Designing an antibody against a Chromobacteriaceae beta/gamma crystallin

The surface covered by this antibody Fv was a stretch of beta strands and flanking loops on a beta/gamma crystallin from Chromobacteriaceae. It mixed exposed hydrophobic side chains with polar and charged ones, and included the protein's C-terminus.

Target sequence: MRLILALLMMASISVYAADQADSFLKKDQPFKPARKTVLAHGWKPFKNMDPSTLIGVDKMLYRAGYKEVYSCAMDIGVCILQYKDKKGQCLSVFVKGEELKDMVVSDWNNQCQ

Starting antibody: VH: QVQLQESGPGLVKPSETLSLTCTVSGFPLRHFTFHWVRQAPGKGLEWLGVIIPTGFTFYNTPFTSRLTISVDTSKNQFSLKLSSVTAADTAVYYCARFTDFSNSHWGQGTLVTVSS VL: EIVLTQSPDFQSVTPKEKVTITCRASQSVSKYLHWYQQKPDQSPKLLIKHATTLESGIPSRFSGSGSGTDFTLTINSLEAEDAATYYCQQSYSPTTTFGQGTKLEIK

The predicted pose of the binder on its target:
Amino acid sequence: MRLILALLMMASISVYAADQADSFLKKDQPFKPARKTVLAHGWKPFKNMDPSTLIGVDKMLYRAGYKEVYSCAMDIGVCILQYKDKKGQCLSVFVKGEELKDMVVSDWNNQCQ
Amino acid sequence: QVQLQESGPGLVKPSETLSLTCTVSGFPLRHFTFHWVRQAPGKGLEWLGVIIPTGFTFYNTPFTSRLTISVDTSKNQFSLKLSSVTAADTAVYYCARFTDFSNSHWGQGTLVTVSS
Amino acid sequence: EIVLTQSPDFQSVTPKEKVTITCRASQSVSKYLHWYQQKPDQSPKLLIKHATTLESGIPSRFSGSGSGTDFTLTINSLEAEDAATYYCQQSYSPTTTFGQGTKLEIK
Repeated sequence: MRLILALLMMASISVYAADQADSFLKKDQPFKPARKTVLAHGWKPFKNMDPSTLIGVDKMLYRAGYKEVYSCAMDIGVCILQYKDKKGQCLSVFVKGEELKDMVVSDWNNQCQ
Repeated sequence: QVQLQESGPGLVKPSETLSLTCTVSGFPLRHFTFHWVRQAPGKGLEWLGVIIPTGFTFYNTPFTSRLTISVDTSKNQFSLKLSSVTAADTAVYYCARFTDFSNSHWGQGTLVTVSS
Repeated sequence: EIVLTQSPDFQSVTPKEKVTITCRASQSVSKYLHWYQQKPDQSPKLLIKHATTLESGIPSRFSGSGSGTDFTLTINSLEAEDAATYYCQQSYSPTTTFGQGTKLEIK
């Protein structure tokens, strides 16, 4: 009777192996702390771009060690950072800002390029 | 000069797929974002979605199940497909290039009427 | 979703008067707020970018102010050609949004 309730709660927790970003990311959150949280939740940097194509803020991010940068849209000032979990599921985190110290999370989704 | 031009059918039947193409001239698509915006008759502007360099897309939440934006860089075109249309999807559809740092560019707009 | 609320929805204005239109965001959009003018049967035209920067070729009677959540478009001596619908737009989020619009009419 009391053990049945505990088993149901454990079964619910085990349904999702990787944490969903909606549970730990917030809009307007500073990027660097948010990245640390993304990594702690089982997401790893995913590199899928040719560094020779980087020309602006994306180049700055790459040179600073953020190899997960995929691209920055020069005209709206947003950068796309890509991550994968152990199952190969995708997380893209979108950051707004031109300097690393000012960057904030503006959005995310479960697509990769 | 950058020019955007919408093209596609002006009349679509309910439940069918609305399909539009935006042809960009005077500049390659790389490193710039391109948007679809619509405006129902007598109503305000409604942002539909964006394609970001290399094909990455964002969609307005009500449209995520029905909307596809794609790009063909060899033709300098991007396109919109909106499935399962109703009379509520009747609007002028614009393709646009917004920018935080330079001039914006809009197509002339194309009226799409959804009528049974 | 970042909601932009404009005020007023409609205003009838005498030429030469000062007109003020406001835009309030449901959360901070920093400086990433833009103003557009749309005349009947025309595409929208960018007036002000980044809250305060006047777009090239736009008359100096147009100005913008604000940051964060509260923004204002000002027309400092209305001309007849300024009769149009005005929209604010935020580009802070990749999922950009528009305000509902403010229609200005002459008299």

All structures and binding effects were computed from modelled interfaces, not measured. Antibody residues carry H: for the heavy chain or L: for the light chain and are numbered sequentially along each; residues without a prefix belong to the target. Each variant was made from the best design so far, the incumbent.

1. H:Phe56Asp replaced a CDR-H2 ring that lay against Ile80, Ser92, Phe94 and the target's last residues, Gln111 to Gln113. Predicted affinity was lower, and the model could not place the antibody reliably. A short, charged side chain was probably a poor substitute on this partly hydrophobic patch.

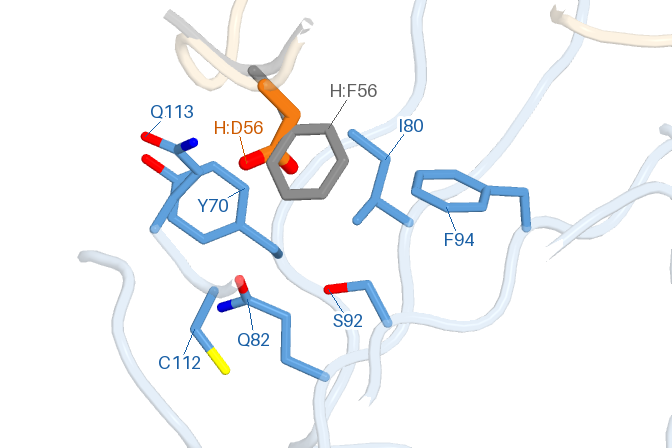
H:Phe56Asp overlaid on the earlier pose near Ile80, Ser92 and Phe94, with the old side chain gray, the new one orange and target residues blue. In every panel, a dashed line is a polar contact in that particular model; a bond that most other predictions lack is treated as absent in the text.

2. H:Phe101Tyr + L:Thr95Arg changed a ring touching Met74, Asp75, Gly77 and Glu98, and a threonine that grazed Asp107. The modelled interface improved, making this the incumbent. The tyrosine hydrogen-bonded to Glu98, the arginine formed a salt bridge with Asp107, and H:Thr57 gained hydrogen bonds to Gln111. Both mutations suited their acidic neighbours, so either could have contributed.

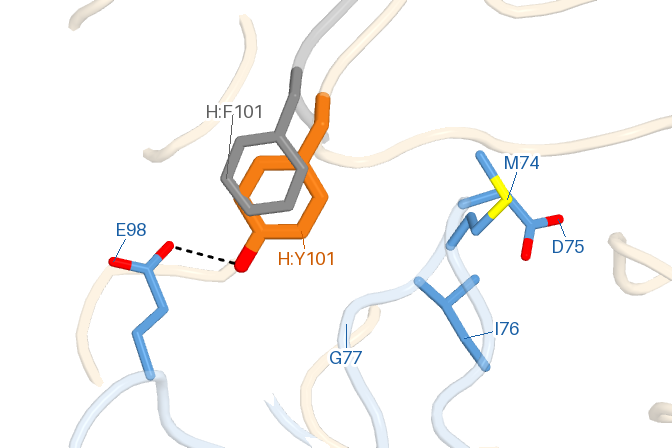
H:Phe101Tyr beside Met74, Asp75 and Glu98.

3. H:Phe56Arg + L:Ser93Arg replaced the CDR-H2 ring, which now also reached Tyr70 and Gln82, and a serine hydrogen-bonded to Asp107. By the model, the variant was far less likely to bind. No dependable pose emerged. Lost ring packing was a plausible cause, though the serine may also have mattered.

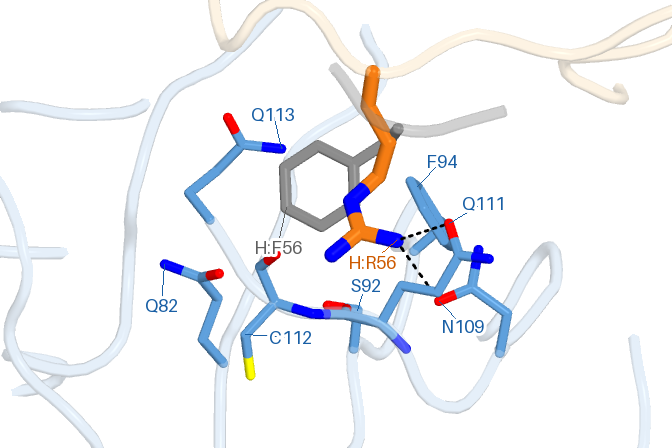
H:Phe56Arg among Gln82, Ser92, Phe94 and Gln111.

4. L:Ser91Arg altered a CDR-L3 residue whose backbone hydrogen-bonded to Lys96. It was predicted to impair binding. The arginine only brushed Lys96, and H:Tyr101 lost its bond to Glu98. Placing a bulky positive group beside a lysine may have disturbed the fit.

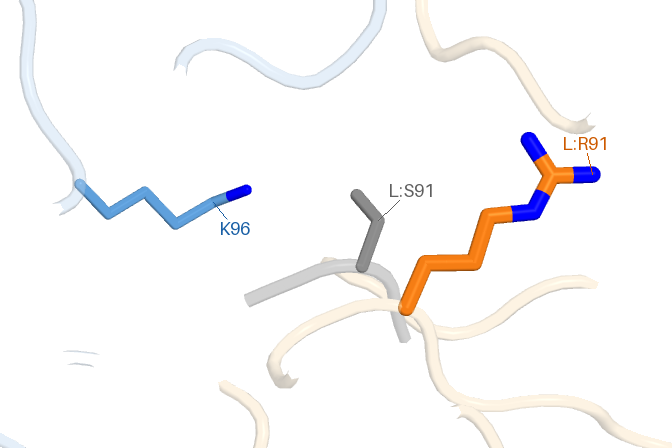
L:Ser91Arg next to Lys96.

5. H:Phe32Val + L:Ser93Glu changed a CDR-H1 ring resting on Asp75 and the serine bonded to Asp107. The pair was predicted to destabilize the complex. Valine still touched Asp75, while glutamate met Ser106 and formed a salt bridge with Lys27 but sat close to Asp107. Repulsion between the acids, or the missing ring, may have outweighed the new bridge.

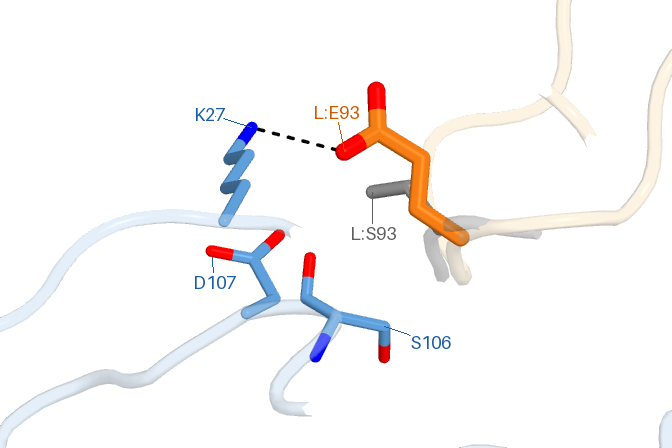
L:Ser93Glu with Lys27, Ser106 and Asp107.

6. H:Tyr101Val removed the CDR-H3 side chain that hydrogen-bonded to Glu98. The modelled interface deteriorated. Valine made only glancing contact with Met74 and Asp75, and L:Tyr92 lost its packing against Val104 and Ser106. Valine seemed too short to cover this loop as an aromatic ring could.

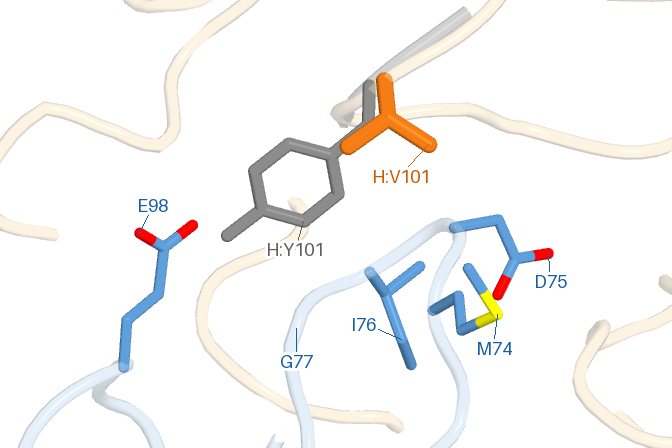
H:Tyr101Val near Met74, Asp75 and Glu98.

7. H:Phe56Glu + H:Thr57Tyr replaced the ring over Ile80 and Phe94 together with its neighbour, which hydrogen-bonded to Gln111. Predicted affinity was much lower, and the antibody's placement was uncertain. This fitted a need for hydrophobic packing at H:56, although the threonine's loss could have added to the cost.

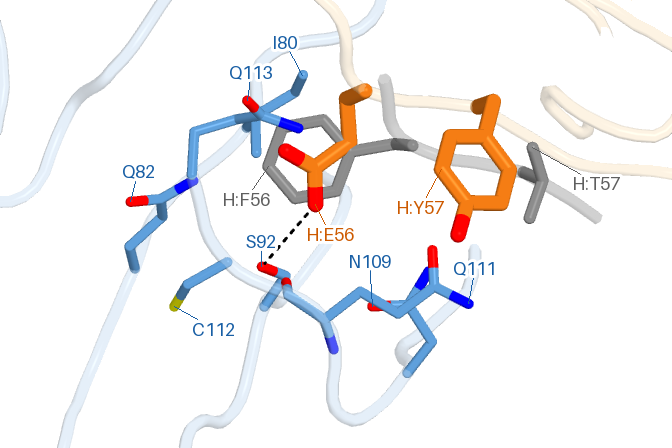
H:Phe56Glu + H:Thr57Tyr near Ile80, Asn109 and Gln111.

8. H:Phe32Tyr + L:Arg95Thr added a hydroxyl to the ring on Asp75 and reverted the arginine paired with Asp107. The model judged the variant less likely to bind. Tyrosine kept the Asp75 contact, but threonine scarcely reached Asp107, and H:Thr57 lost its backbone bond to Gln111. The missing salt bridge was the likelier cause, though it was not tested alone.

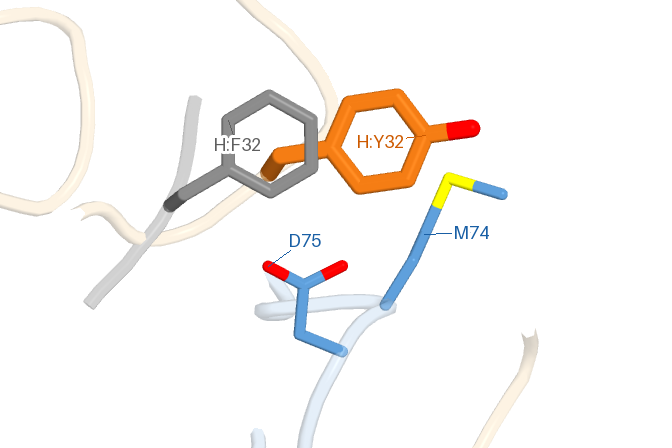
H:Phe32Tyr beside Met74 and Asp75.

9. L:Tyr32Phe took the hydroxyl off a CDR-L1 ring lying against Lys96. This was predicted to impair binding severely, and the model settled on no clear pose. The tyrosine's contacts did not explain so large an effect.

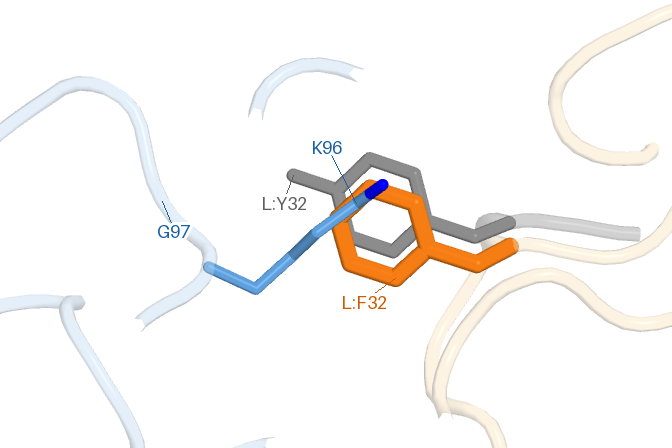
L:Tyr32Phe overlaid on the earlier pose by Lys96 and Gly97.

10. H:Thr54Ser + L:Tyr92Arg changed a threonine hydrogen-bonded to Tyr70 and Gln113, and a tyrosine that bonded to Asp28 and Ser106 and touched Val104. Predicted affinity was about the same, so the incumbent stayed. Serine remained against Tyr70 and Gln113, arginine kept only the backbone bond to Ser106, and H:Pro53 gained contact with Ala73. The Asp28 bonds were apparently dispensable or compensated for.

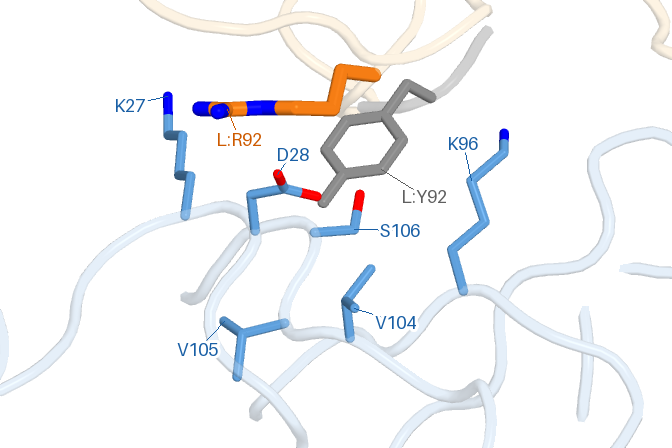
L:Tyr92Arg with Asp28, Val104 and Ser106.

11. H:Phe98His altered a CDR-H3 residue that only skimmed Asp75 and Ile76. It was predicted to destabilize the complex greatly, leaving no trustworthy pose. Such light contact could not account for that; the phenylalanine may instead have supported the antibody's own loop structure.

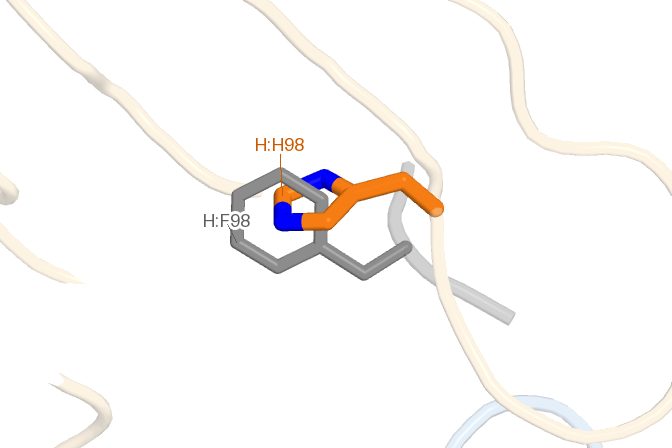
H:Phe98His overlaid on the earlier pose, with no target residue close enough to draw.

12. H:Phe56Ser put a small, neutral residue in place of the ring spanning Tyr70, Ile80, Phe94 and the C-terminus. The variant was far less likely to bind, by the model, and could not be positioned with confidence. Since serine carries no charge, losing the ring looked like the problem common to all the mutations here.

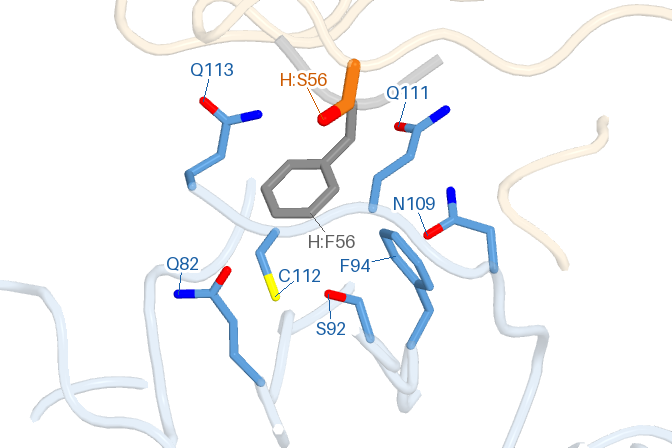
H:Phe56Ser overlaid on the earlier pose near Ser92, Phe94 and Gln111.

13. L:Ser28Asp changed a CDR-L1 serine in marginal contact with the target's Asp28. Predicted affinity was far lower, with no reliable arrangement of the complex. Repulsion between the two aspartates was a reasonable but unconfirmed explanation.

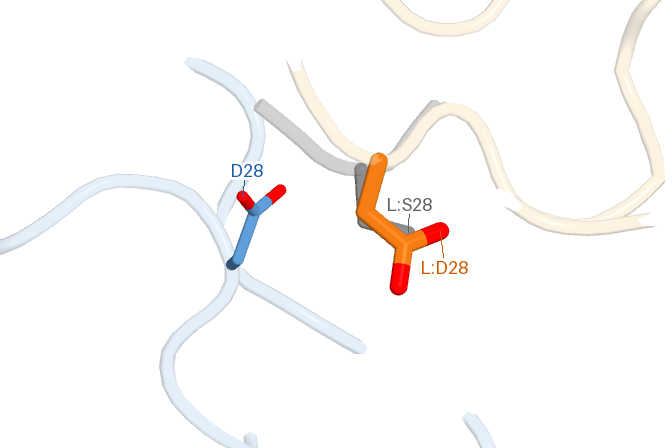
L:Ser28Asp and the target's Asp28.

14. H:Phe98Asn + L:Arg95Gly replaced the ring near Asp75 and Ile76, and the arginine bridging to Asp107. The modelled interface deteriorated. The antibody shifted, asparagine hardly touched Asp75, glycine held no consistent contact, and H:Thr54 lost its bond to Tyr70. Weaker loop support and the lost salt bridge could both have played a part.

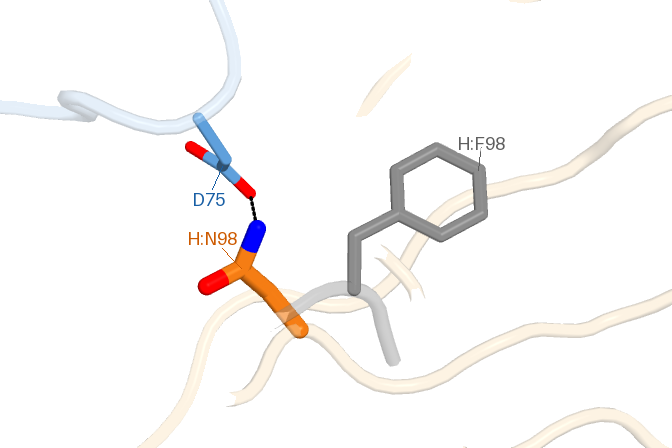
H:Phe98Asn near Asp75, with the old antibody overlaid on the new pose.

15. H:Phe32Ser + H:Phe98Asn exchanged two rings for small polar residues; the first had rested on Asp75 and the second had grazed it. The combination was predicted to impair binding sharply and gave no convincing pose. The rings may have helped shape the heavy-chain surface facing Asp75, but their effects could not be separated.

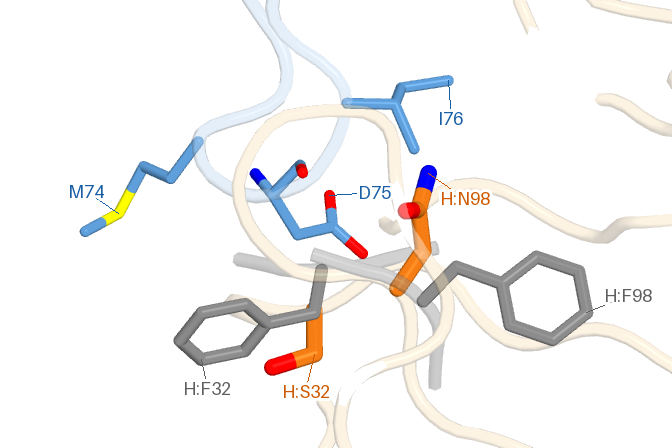
H:Phe32Ser + H:Phe98Asn overlaid on the earlier pose by Met74, Asp75 and Ile76.

16. L:Pro94Ile replaced a CDR-L3 proline that sat against Phe94 and Asp107. Predicted affinity was much higher, and the variant became the incumbent. Isoleucine packed against Val78 and Phe94, and L:Tyr92 gained a backbone hydrogen bond to Lys96. A longer side chain reaching Val78, or a backbone freed from proline's constraint, probably helped. The gain came despite some lost contacts, including the bond from H:Tyr101 to Glu98.

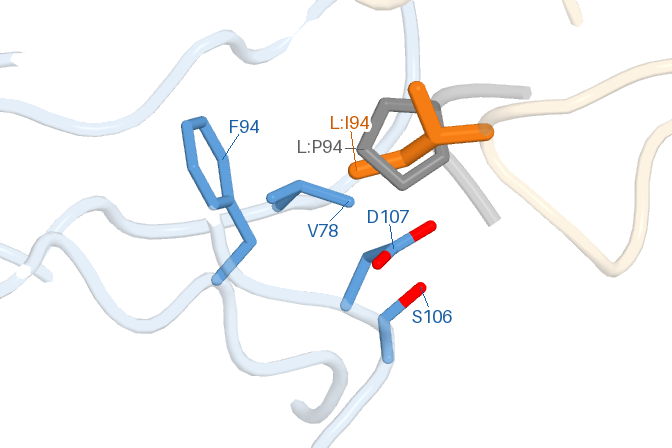
L:Pro94Ile with Val78, Phe94 and Asp107.

17. H:Pro53Ile + L:Ile94Glu changed a CDR-H2 proline that lightly touched Ser71 and Ile80, and the isoleucine on Val78 and Phe94. Predicted binding was essentially unchanged, and the incumbent was kept. H:Ile53 packed along Tyr70 to Ala73 and against Ile80. Glutamate retained the Val78 contact and hydrogen-bonded to Ser106, but lay near Asp107. Added heavy-chain packing may have offset a light-chain cost, or both effects may have been small.

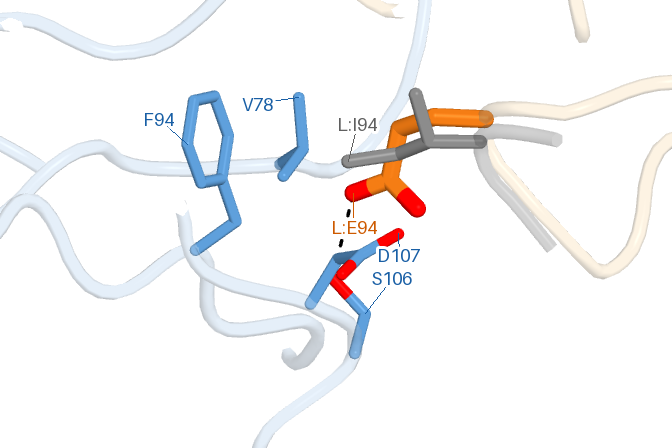
L:Ile94Glu among Val78, Phe94, Ser106 and Asp107.

18. H:Pro53Ile + L:Tyr32Trp changed the same proline and a tyrosine that by now only brushed Lys96. By the model, the variant was about as likely to bind, and it was not carried forward. Isoleucine again packed broadly, tryptophan found no lasting target contact, and H:Thr54 lost its bond to Tyr70, as in the previous variant. That loss may have cancelled the extra packing.

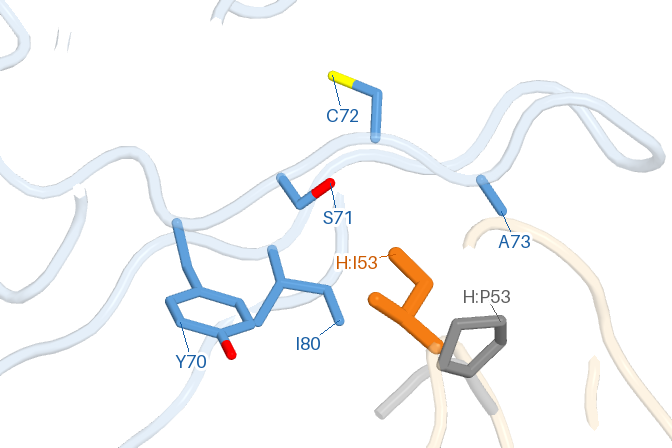
H:Pro53Ile beside Tyr70, Ser71, Cys72, Ala73 and Ile80.

The best design was variant 16, carrying H:Phe101Tyr + L:Pro94Ile + L:Thr95Arg. Its predicted affinity was much higher than the starting antibody's, and its interface was modelled with moderate confidence.

Final antibody: VH: QVQLQESGPGLVKPSETLSLTCTVSGFPLRHFTFHWVRQAPGKGLEWLGVIIPTGFTFYNTPFTSRLTISVDTSKNQFSLKLSSVTAADTAVYYCARFTDYSNSHWGQGTLVTVSS VL: EIVLTQSPDFQSVTPKEKVTITCRASQSVSKYLHWYQQKPDQSPKLLIKHATTLESGIPSRFSGSGSGTDFTLTINSLEAEDAATYYCQQSYSIRTTFGQGTKLEIK

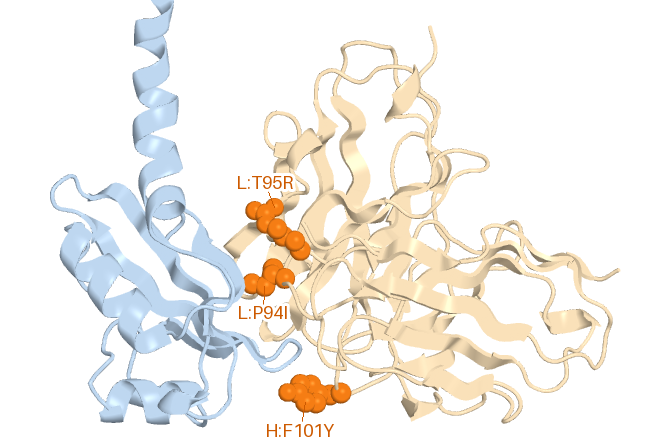
The final complex, with the target pale blue, the antibody pale orange and the mutated side chains as orange spheres.

Overall, the predictions favored hydrophobic cover over the target's strands: phenylalanine at H:56 against Ile80 and Phe94, and isoleucine at L:94 against Val78 and Phe94. H:Ile52 and H:Phe58 shared that surface, and H:Thr33 hydrogen-bonded to Asp75, though none of these was varied. Around this centre, the model preferred an aromatic residue at H:101 beside Met74 and Asp75. Paired mutations also suggested keeping arginine at L:95 opposite Asp107, and perhaps threonine at H:57 for its bonds to Gln111.

The predictions also favored retaining H:Phe98 and L:Tyr32 despite their sparse contacts, although tryptophan at L:32 was tolerated alongside H:Pro53Ile. H:53, H:54 and L:92 appeared more forgiving. The changes to avoid, by the model, were small or charged residues at H:56, polar ones at H:98, phenylalanine at L:32, and like charges facing the target, such as arginine at L:91 near Lys96 or aspartate at L:28 near Asp28.